# Tuning a minibinder against a DUF5615 protein

The starting design is a helical minibinder of 71 residues, and its target is a DUF5615 domain-containing protein from the Terrabacteria group.

Target sequence: MRLLLDEHFSTAIAEQLRKRGHDVIAAAALAELRHRDDAEVLVWATAQRRVVVTEDAADYLVLHEQYLSRGLRHRGIVLTSARRFPRSRAGIGRLVRALDGLLKSRPADDSLVADVLWL

Starting binder: SEEREAERREQLDGFLDWLREFVSLEEFRKAARKLQWLIDAYKEAGFAREVEEALREREEELEEEERRRRQ

This is the structural model for those sequences.
């Protein structure tokens, strides 16, 4: 799978996952995603064949249902939470390990097409 | 179909677990309003009692916690 971390994630997280051999980018590092709302980010990620990783479960669950109702398919949404993965050193470490485990267990690019996964 | 039903069950379980993570009554209510369509869909899919109970219980817990903080 290829990931896009939404704008709330540090670019360092994407860097650590890339060092582990994964194709991961951070929206925070992309000028074309500045000031984009969640719908625009999901459209962009879908065109780039990337799964979105996000803490904004409410907004992305709305988008997921809209896609399904319109017969559209995104490449996947991974939901995290700041409560489970806080911005501390330990929480960032846990997030990197959890995403690494996910990517290793689901190597196919289409593993989460039209699906939502709770990390 | 059985696959779609199993997928809905997985989504419901994740959604209910996520609702229990809220610690702010205001944020809980905002999320519930945004996702009323999803809540309604689960009710129509046969999960009405479970969804209604989980929402009521979490909201009551958060209301009680807010009252204690104000004392």
């Amino acid at each position: 799978m290829r990931l896009l971390l939404d704008e709330h994630f540090s670019t360092a997280i994407a860097e650590q996952l890339r060092k582990r051999g994964h194709d991961v980018i951070a929206a925070a590092a992309l000028a074309e995603l500045r000031h984009r709302d969640d719908a625009e980010v999901l459209v962009w990620a879908t065109a780039q064949r990337r799964v979105v990783v996000t803490e904004d479960a409410a907004d992305y669950l709305v988008l997921h249902e809209q896609y399904l109702s319109r017969g559209l398919r995104h490449r996947g949404i991974v939901l995290t939470s700041a409560r489970r993965f806080p911005r501390s050193r330990a929480g960032i470490g846990r997030l990197v390990r959890a995403l690494d485990g996910l990517l290793k267990s689901r190597p196919a690019d289409d593993s989460l097409v039209a699906d939502v996964l709770w990390l | 179909s059985e696959e779609r039903e199993a997928e809905r069950r997985e989504q419901l379980d994740g959604f209910l677990d996520w609702l229990r993570e809220f610690v702010s009554l205001e944020e809980f209510r905002k999320a519930a309003r945004k996702l009323q369509w999803l809540i309604d869909a689960y009710k129509e899919a046969g999960f009405a009692r479970e969804v209604e109970e989980a929402l009521r219980e979490r909201e009551e817990e958060l209301e009680e916690e807010e009252r204690r903080r104000r004392q």

The binder sits on the target through two helices. On helix 1, W18 rests against the target's A57, A58 and W118, E21 meets target S81 and R83, and E7 lies near the target's similarly charged D115. On helix 2, K34 forms a salt bridge with target D59, while L35 and W37 together cover target A58, L61 and E65.

All structures and binding effects here are computed, not measured, and may be mistaken. Each variant mutates the best binder so far, the template, and is compared with it.

## 1. E21R

It would seem that E21R leaves predicted affinity far lower. The binder's glutamate hydrogen-bonds to target S81 and lies against R83, whereas the arginine variant has no reliable pose. Bringing a positive charge up to R83 is a plausible cause.

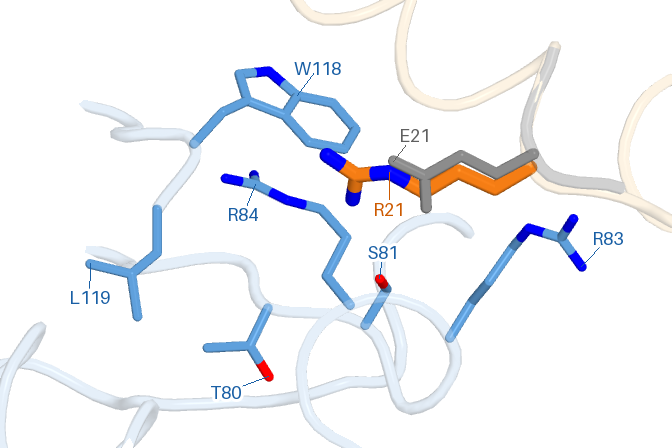
E21R overlaid on the template's pose, with the old side chain gray, the new one orange and target residues, including S81 and R83, blue. Here and below, any dashes link polar atoms that lie close in one sampled model; a bond that most other predictions lack is treated as absent in the text.

## 2. V23L

The V23L variant's predicted engagement with the target fades. V23, in a binder loop, makes no lasting target contact, yet with the larger leucine the binder's placement becomes uncertain. The contacts do not explain why.

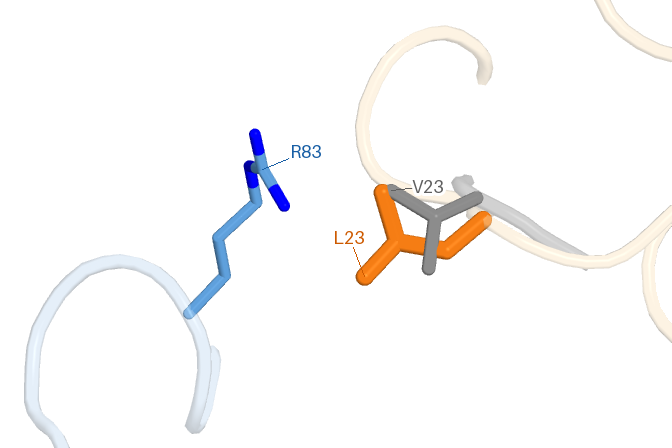
V23L overlaid on the template's pose, with target R83.

## 3. K34E

The binder with K34E is predicted to be comparable to the template, which stays in place. The salt bridge to target D59 gives way to packing against target V62. That bridge may be dispensable, or the new contact may compensate.

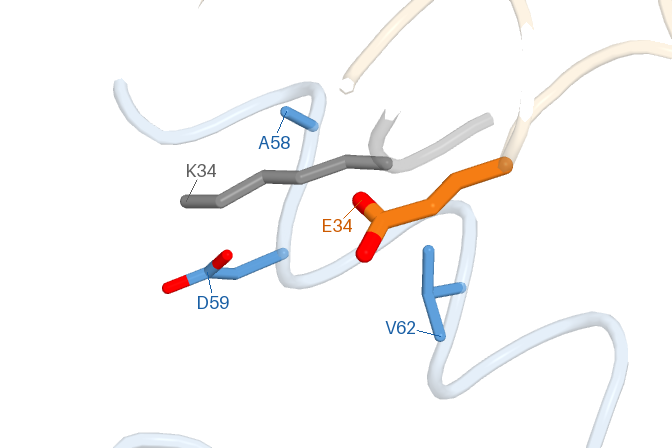
K34E with target A58, D59 and V62.

## 4. L35E

In silico, the L35E variant's affinity declines sharply. The binder's leucine nestles against target A58 and L61, and with glutamate no convincing complex emerges. Burying a charge against these nonpolar residues is probably costly, since it must shed water and gains no partner.

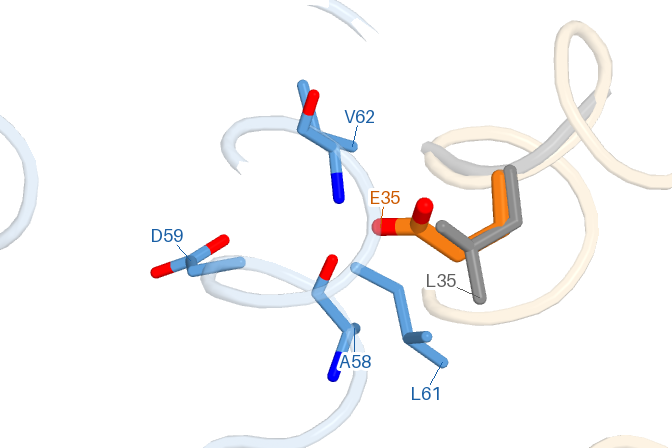
L35E overlaid on the template's pose, with target A58 and L61.

## 5. L38I

If L38I goes ahead, the template is expected to remain by far the better binder. L38, on helix 2, only grazes target L61, but the isoleucine variant cannot be placed reliably. Isoleucine branches closer to the backbone, which may disturb the helix or its packing.

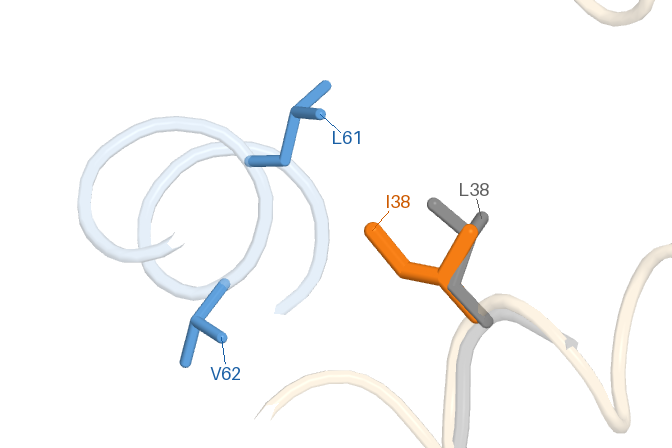
L38I overlaid on the template's pose, with target L61 and V62.

## 6. V23D

V23D appears to leave predicted affinity far higher, and this variant becomes the template. Neither valine nor aspartate holds a steady target contact here, so the explanation is tentative. A negative charge may suit the loop better than a greasy side chain, especially with target R83 nearby.

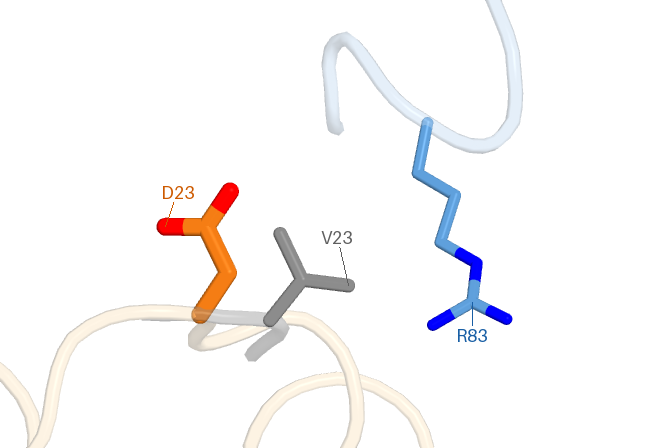
V23D with target R83.

## 7. Q11Y, E21D and K34V

With Q11Y, E21D and K34V, modelled engagement fades dramatically. In the template, Q11 on helix 1 hydrogen-bonds to the backbone of target V116, E21 bonds to target S81, and K34 pairs with target D59. The variant lacks a dependable pose, and the loss cannot be assigned to any one mutation.

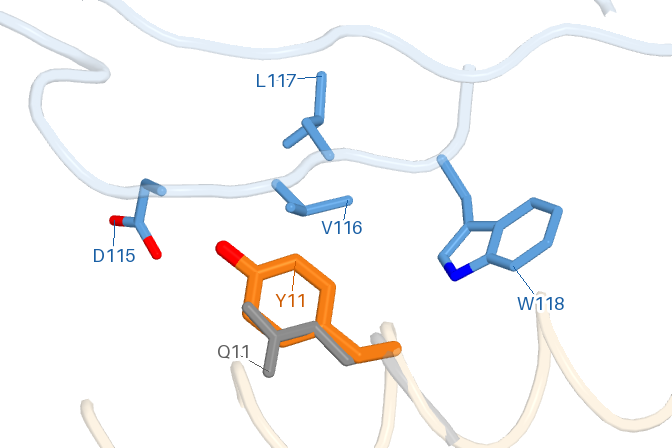
Q11Y overlaid on the template's pose, with target D115 through W118.

## 8. E21L

The binder with E21L is a far weaker predicted hit than the template. Leucine cannot reproduce glutamate's hydrogen bond to target S81 or complement the charge of R83. That may be why no clear binding arrangement is found.

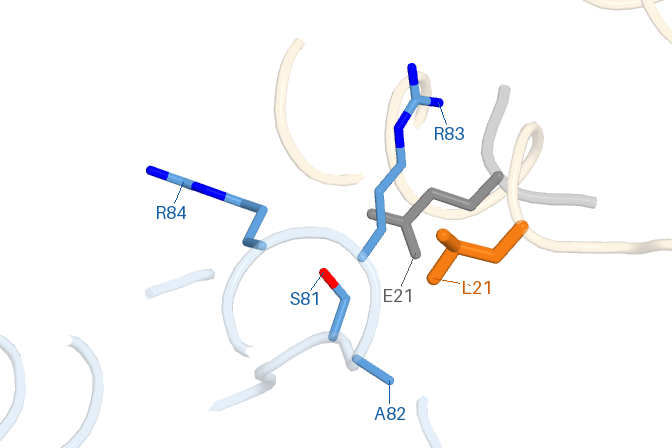
E21L with target S81, R83 and R84.

## 9. E7D

Computed affinity declines with E7D. Neither residue makes a persistent target contact in this template. Aspartate is less comfortable in helices than glutamate, so the cost may lie within the binder's helix 1.

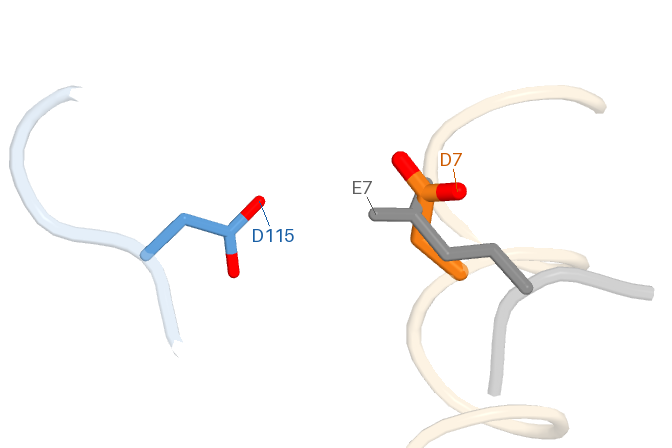
E7D with target D115.

## 10. F47Y

If F47Y is made, the template is predicted to stay the better binder. Position 47 is on helix 3, where neither ring steadily touches the target. The added hydroxyl might upset the binder's own packing.

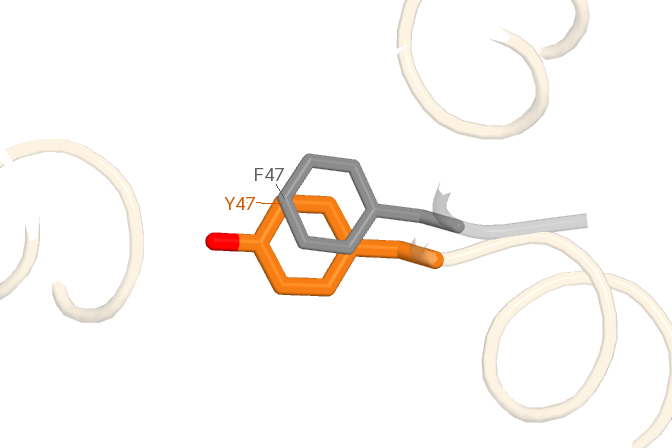
F47Y, with no target residue close enough to draw.

## 11. E21S

It would seem that E21S leaves modelled affinity lower. Serine still lies against target R83 but loses the hydrogen bond to S81, presumably because it is too short. A new salt bridge between binder D17 and target R84 is apparently not enough to compensate.

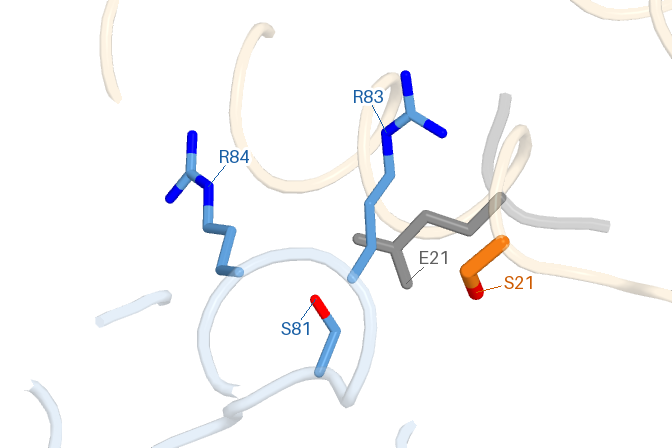
E21S with target S81, R83 and R84.

## 12. W18L, R20Y and W37L

Predicted engagement falls steeply with W18L, R20Y and W37L. In the template, W18 covers target A57, A58 and W118, W37 covers target L61 and E65, and R20 on helix 1 makes a backbone hydrogen bond to target R83. The variant's position is unresolved. Losing two broad rings could strip away packing, though R20Y may also contribute.

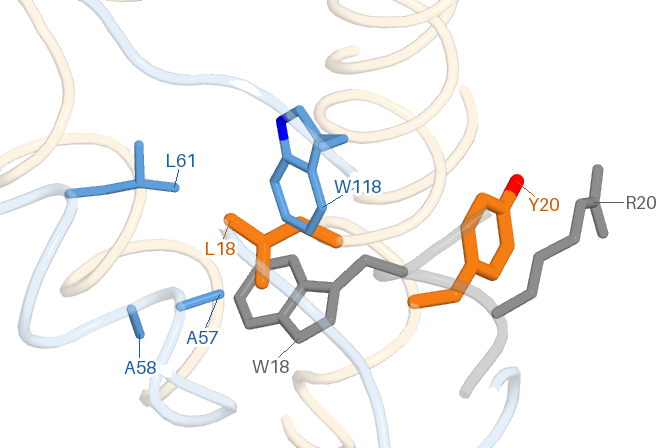
W18L and R20Y with target A57, A58, L61 and W118.

## 13. W18Y, A31V and W37F

The binder with W18Y, A31V and W37F is a stronger predicted hit, and all three mutations join the template. Y18 keeps tryptophan's contacts with target A57, A58 and W118 and adds a hydrogen bond to the A58 backbone. On helix 2, V31 brushes target A58, where alanine had no steady contact, and F37 retains target E65 while trading L61 for V62.

Smaller aromatic rings seem to fit here, but the gain belongs to the three mutations as a set.

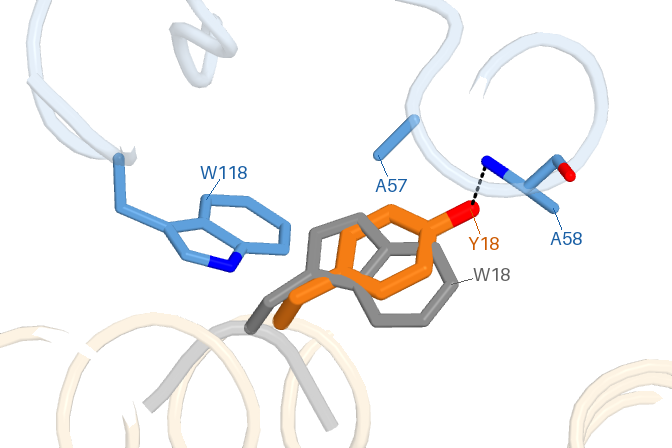
W18Y with target A57, A58 and W118.

## 14. E21Q, K34Y and F37H

In silico, affinity drops heavily with E21Q, K34Y and F37H, and no trustworthy pose remains. E21Q removes the negative charge beside target R83, K34Y removes the positive partner of target D59, and F37H puts a more polar ring where phenylalanine meets target V62 and E65. Any of these could contribute.

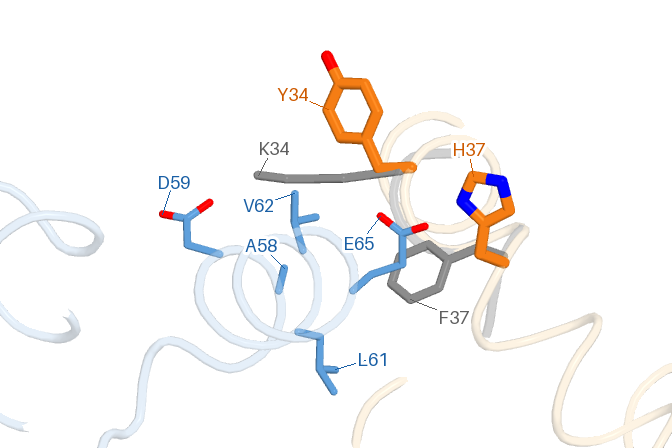
F37H and K34Y overlaid on the template's pose, with target D59, V62 and E65.

## 15. Q11M

If Q11M goes ahead, it is expected to roughly match the template as a binder, so it is not kept. Q11 now lies against target L117 and W118 and hydrogen-bonds to the W118 backbone. Methionine gives up that bond and leans on target V116 and W118, while binder F15 loses its contact with W118. The new packing may offset these losses.

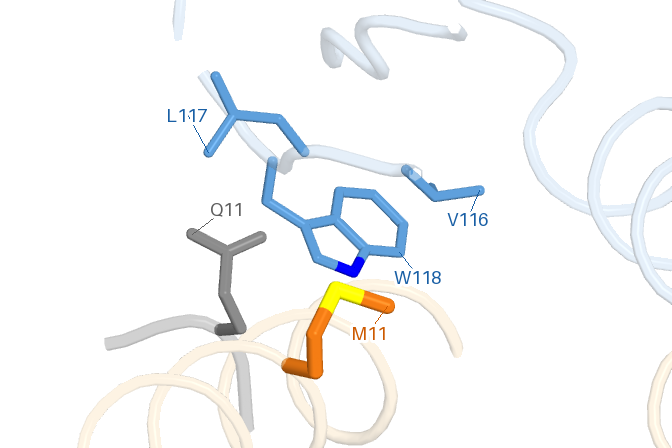
Q11M with target V116, L117 and W118.

## 16. V51I

V51I appears to leave predicted affinity lower. This helix 3 position has no regular target contact before or after, so the interface offers no explanation. The extra bulk may crowd the binder's fold.

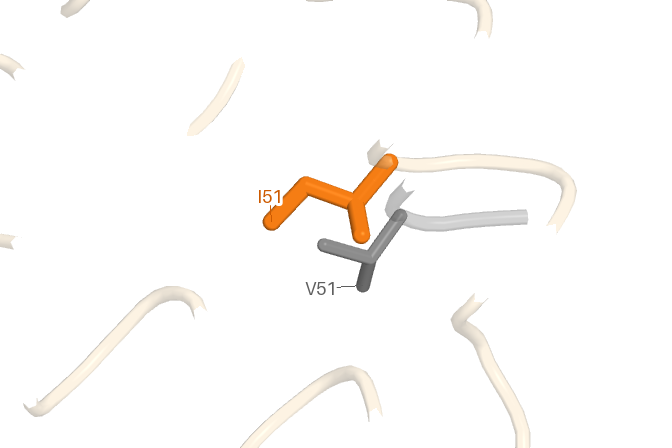
V51I, with no target residue near enough to show.

## 17. Q11K

The Q11K variant's modelled engagement intensifies, and it becomes the template. Lysine gives up glutamine's packing against target L117 and W118, but still has a backbone hydrogen bond with W118 and adds a salt bridge to target D115. Since neutral methionine only breaks even, the charge pairing is the likely benefit.

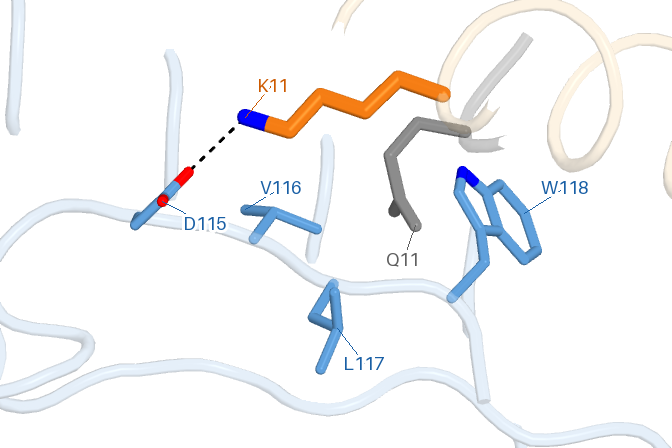
Q11K with target D115 through W118.

## 18. F15Y

The binder with F15Y is a much weaker predicted hit than the template. F15, on helix 1, presses against target W118, which tyrosine only skims. Binder K11 also loses its bond to W118, binder K34 loses contact with target A58, and binder E7 comes near the like charge of target D115. Accommodating one hydroxyl seems to shift both contact helices against the target.

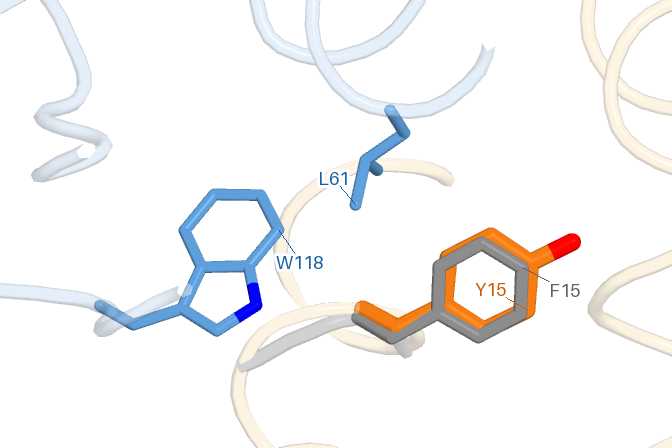
F15Y with target L61 and W118.

## 19. G14A, R20Q and L35F

Computed affinity declines severely with G14A, R20Q and L35F. In the template, G14 and R20 on helix 1 lightly touch target W118 and R83 respectively, while L35 fits against target A58 and L61. The variant finds no credible pose. Crowding at position 14 or 35 is possible, but none of these mutations is tested alone.

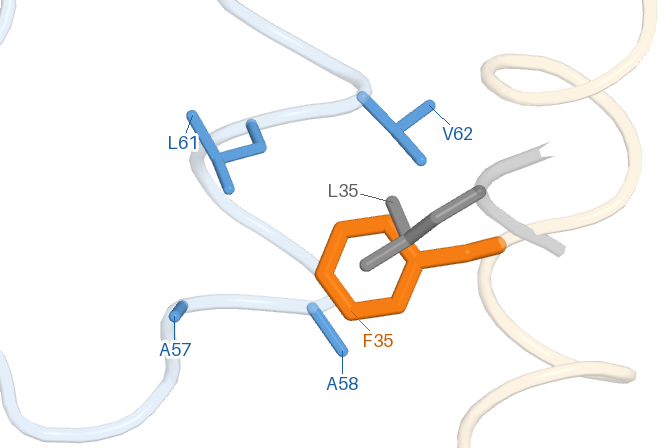
L35F with target A57, A58, L61 and V62.

## The final design

The best design comes from variant 17. It carries Q11K, W18Y, V23D, A31V and W37F, and is predicted to bind far better than the start, with a confidently modelled interface.

Final binder: SEEREAERREKLDGFLDYLREFDSLEEFRKVARKLQFLIDAYKEAGFAREVEEALREREEELEEEERRRRQ

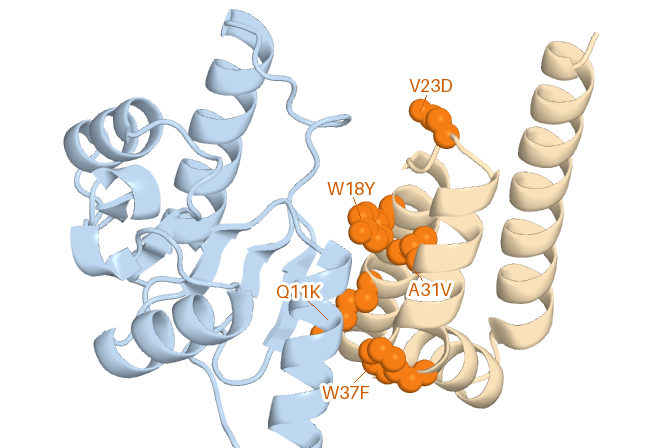
The final complex, with the target pale blue, the binder pale orange and side chains that differ from the start as orange spheres.

## What this target wants

The predictions favor a closely fitted, largely nonpolar center. On helix 1, phenylalanine at 15 and an aromatic ring at 18 meet target W118, with Y18 also covering target A57 and A58 and bonding to the A58 backbone. On helix 2, leucines at 35 and 38 cover target L61, and F37 rests against target V62 and E65.

Around that center, they favor complementary polar groups: lysine at 11 for target D115, glutamate at 21 for target S81 and R83, and aspartate at 23, which forms a salt bridge with R83 in the final complex. Binder K34 pairs with target D59, although the starting design tolerates reversing that charge.

The predictions argue against replacing the binder's E21, putting an acid at 35, adding a hydroxyl at 15 or swapping in isoleucine at 38. Even conservative mutations at 7, 47 and 51 lower predicted binding, so a position with no steady target contact is not necessarily free to change.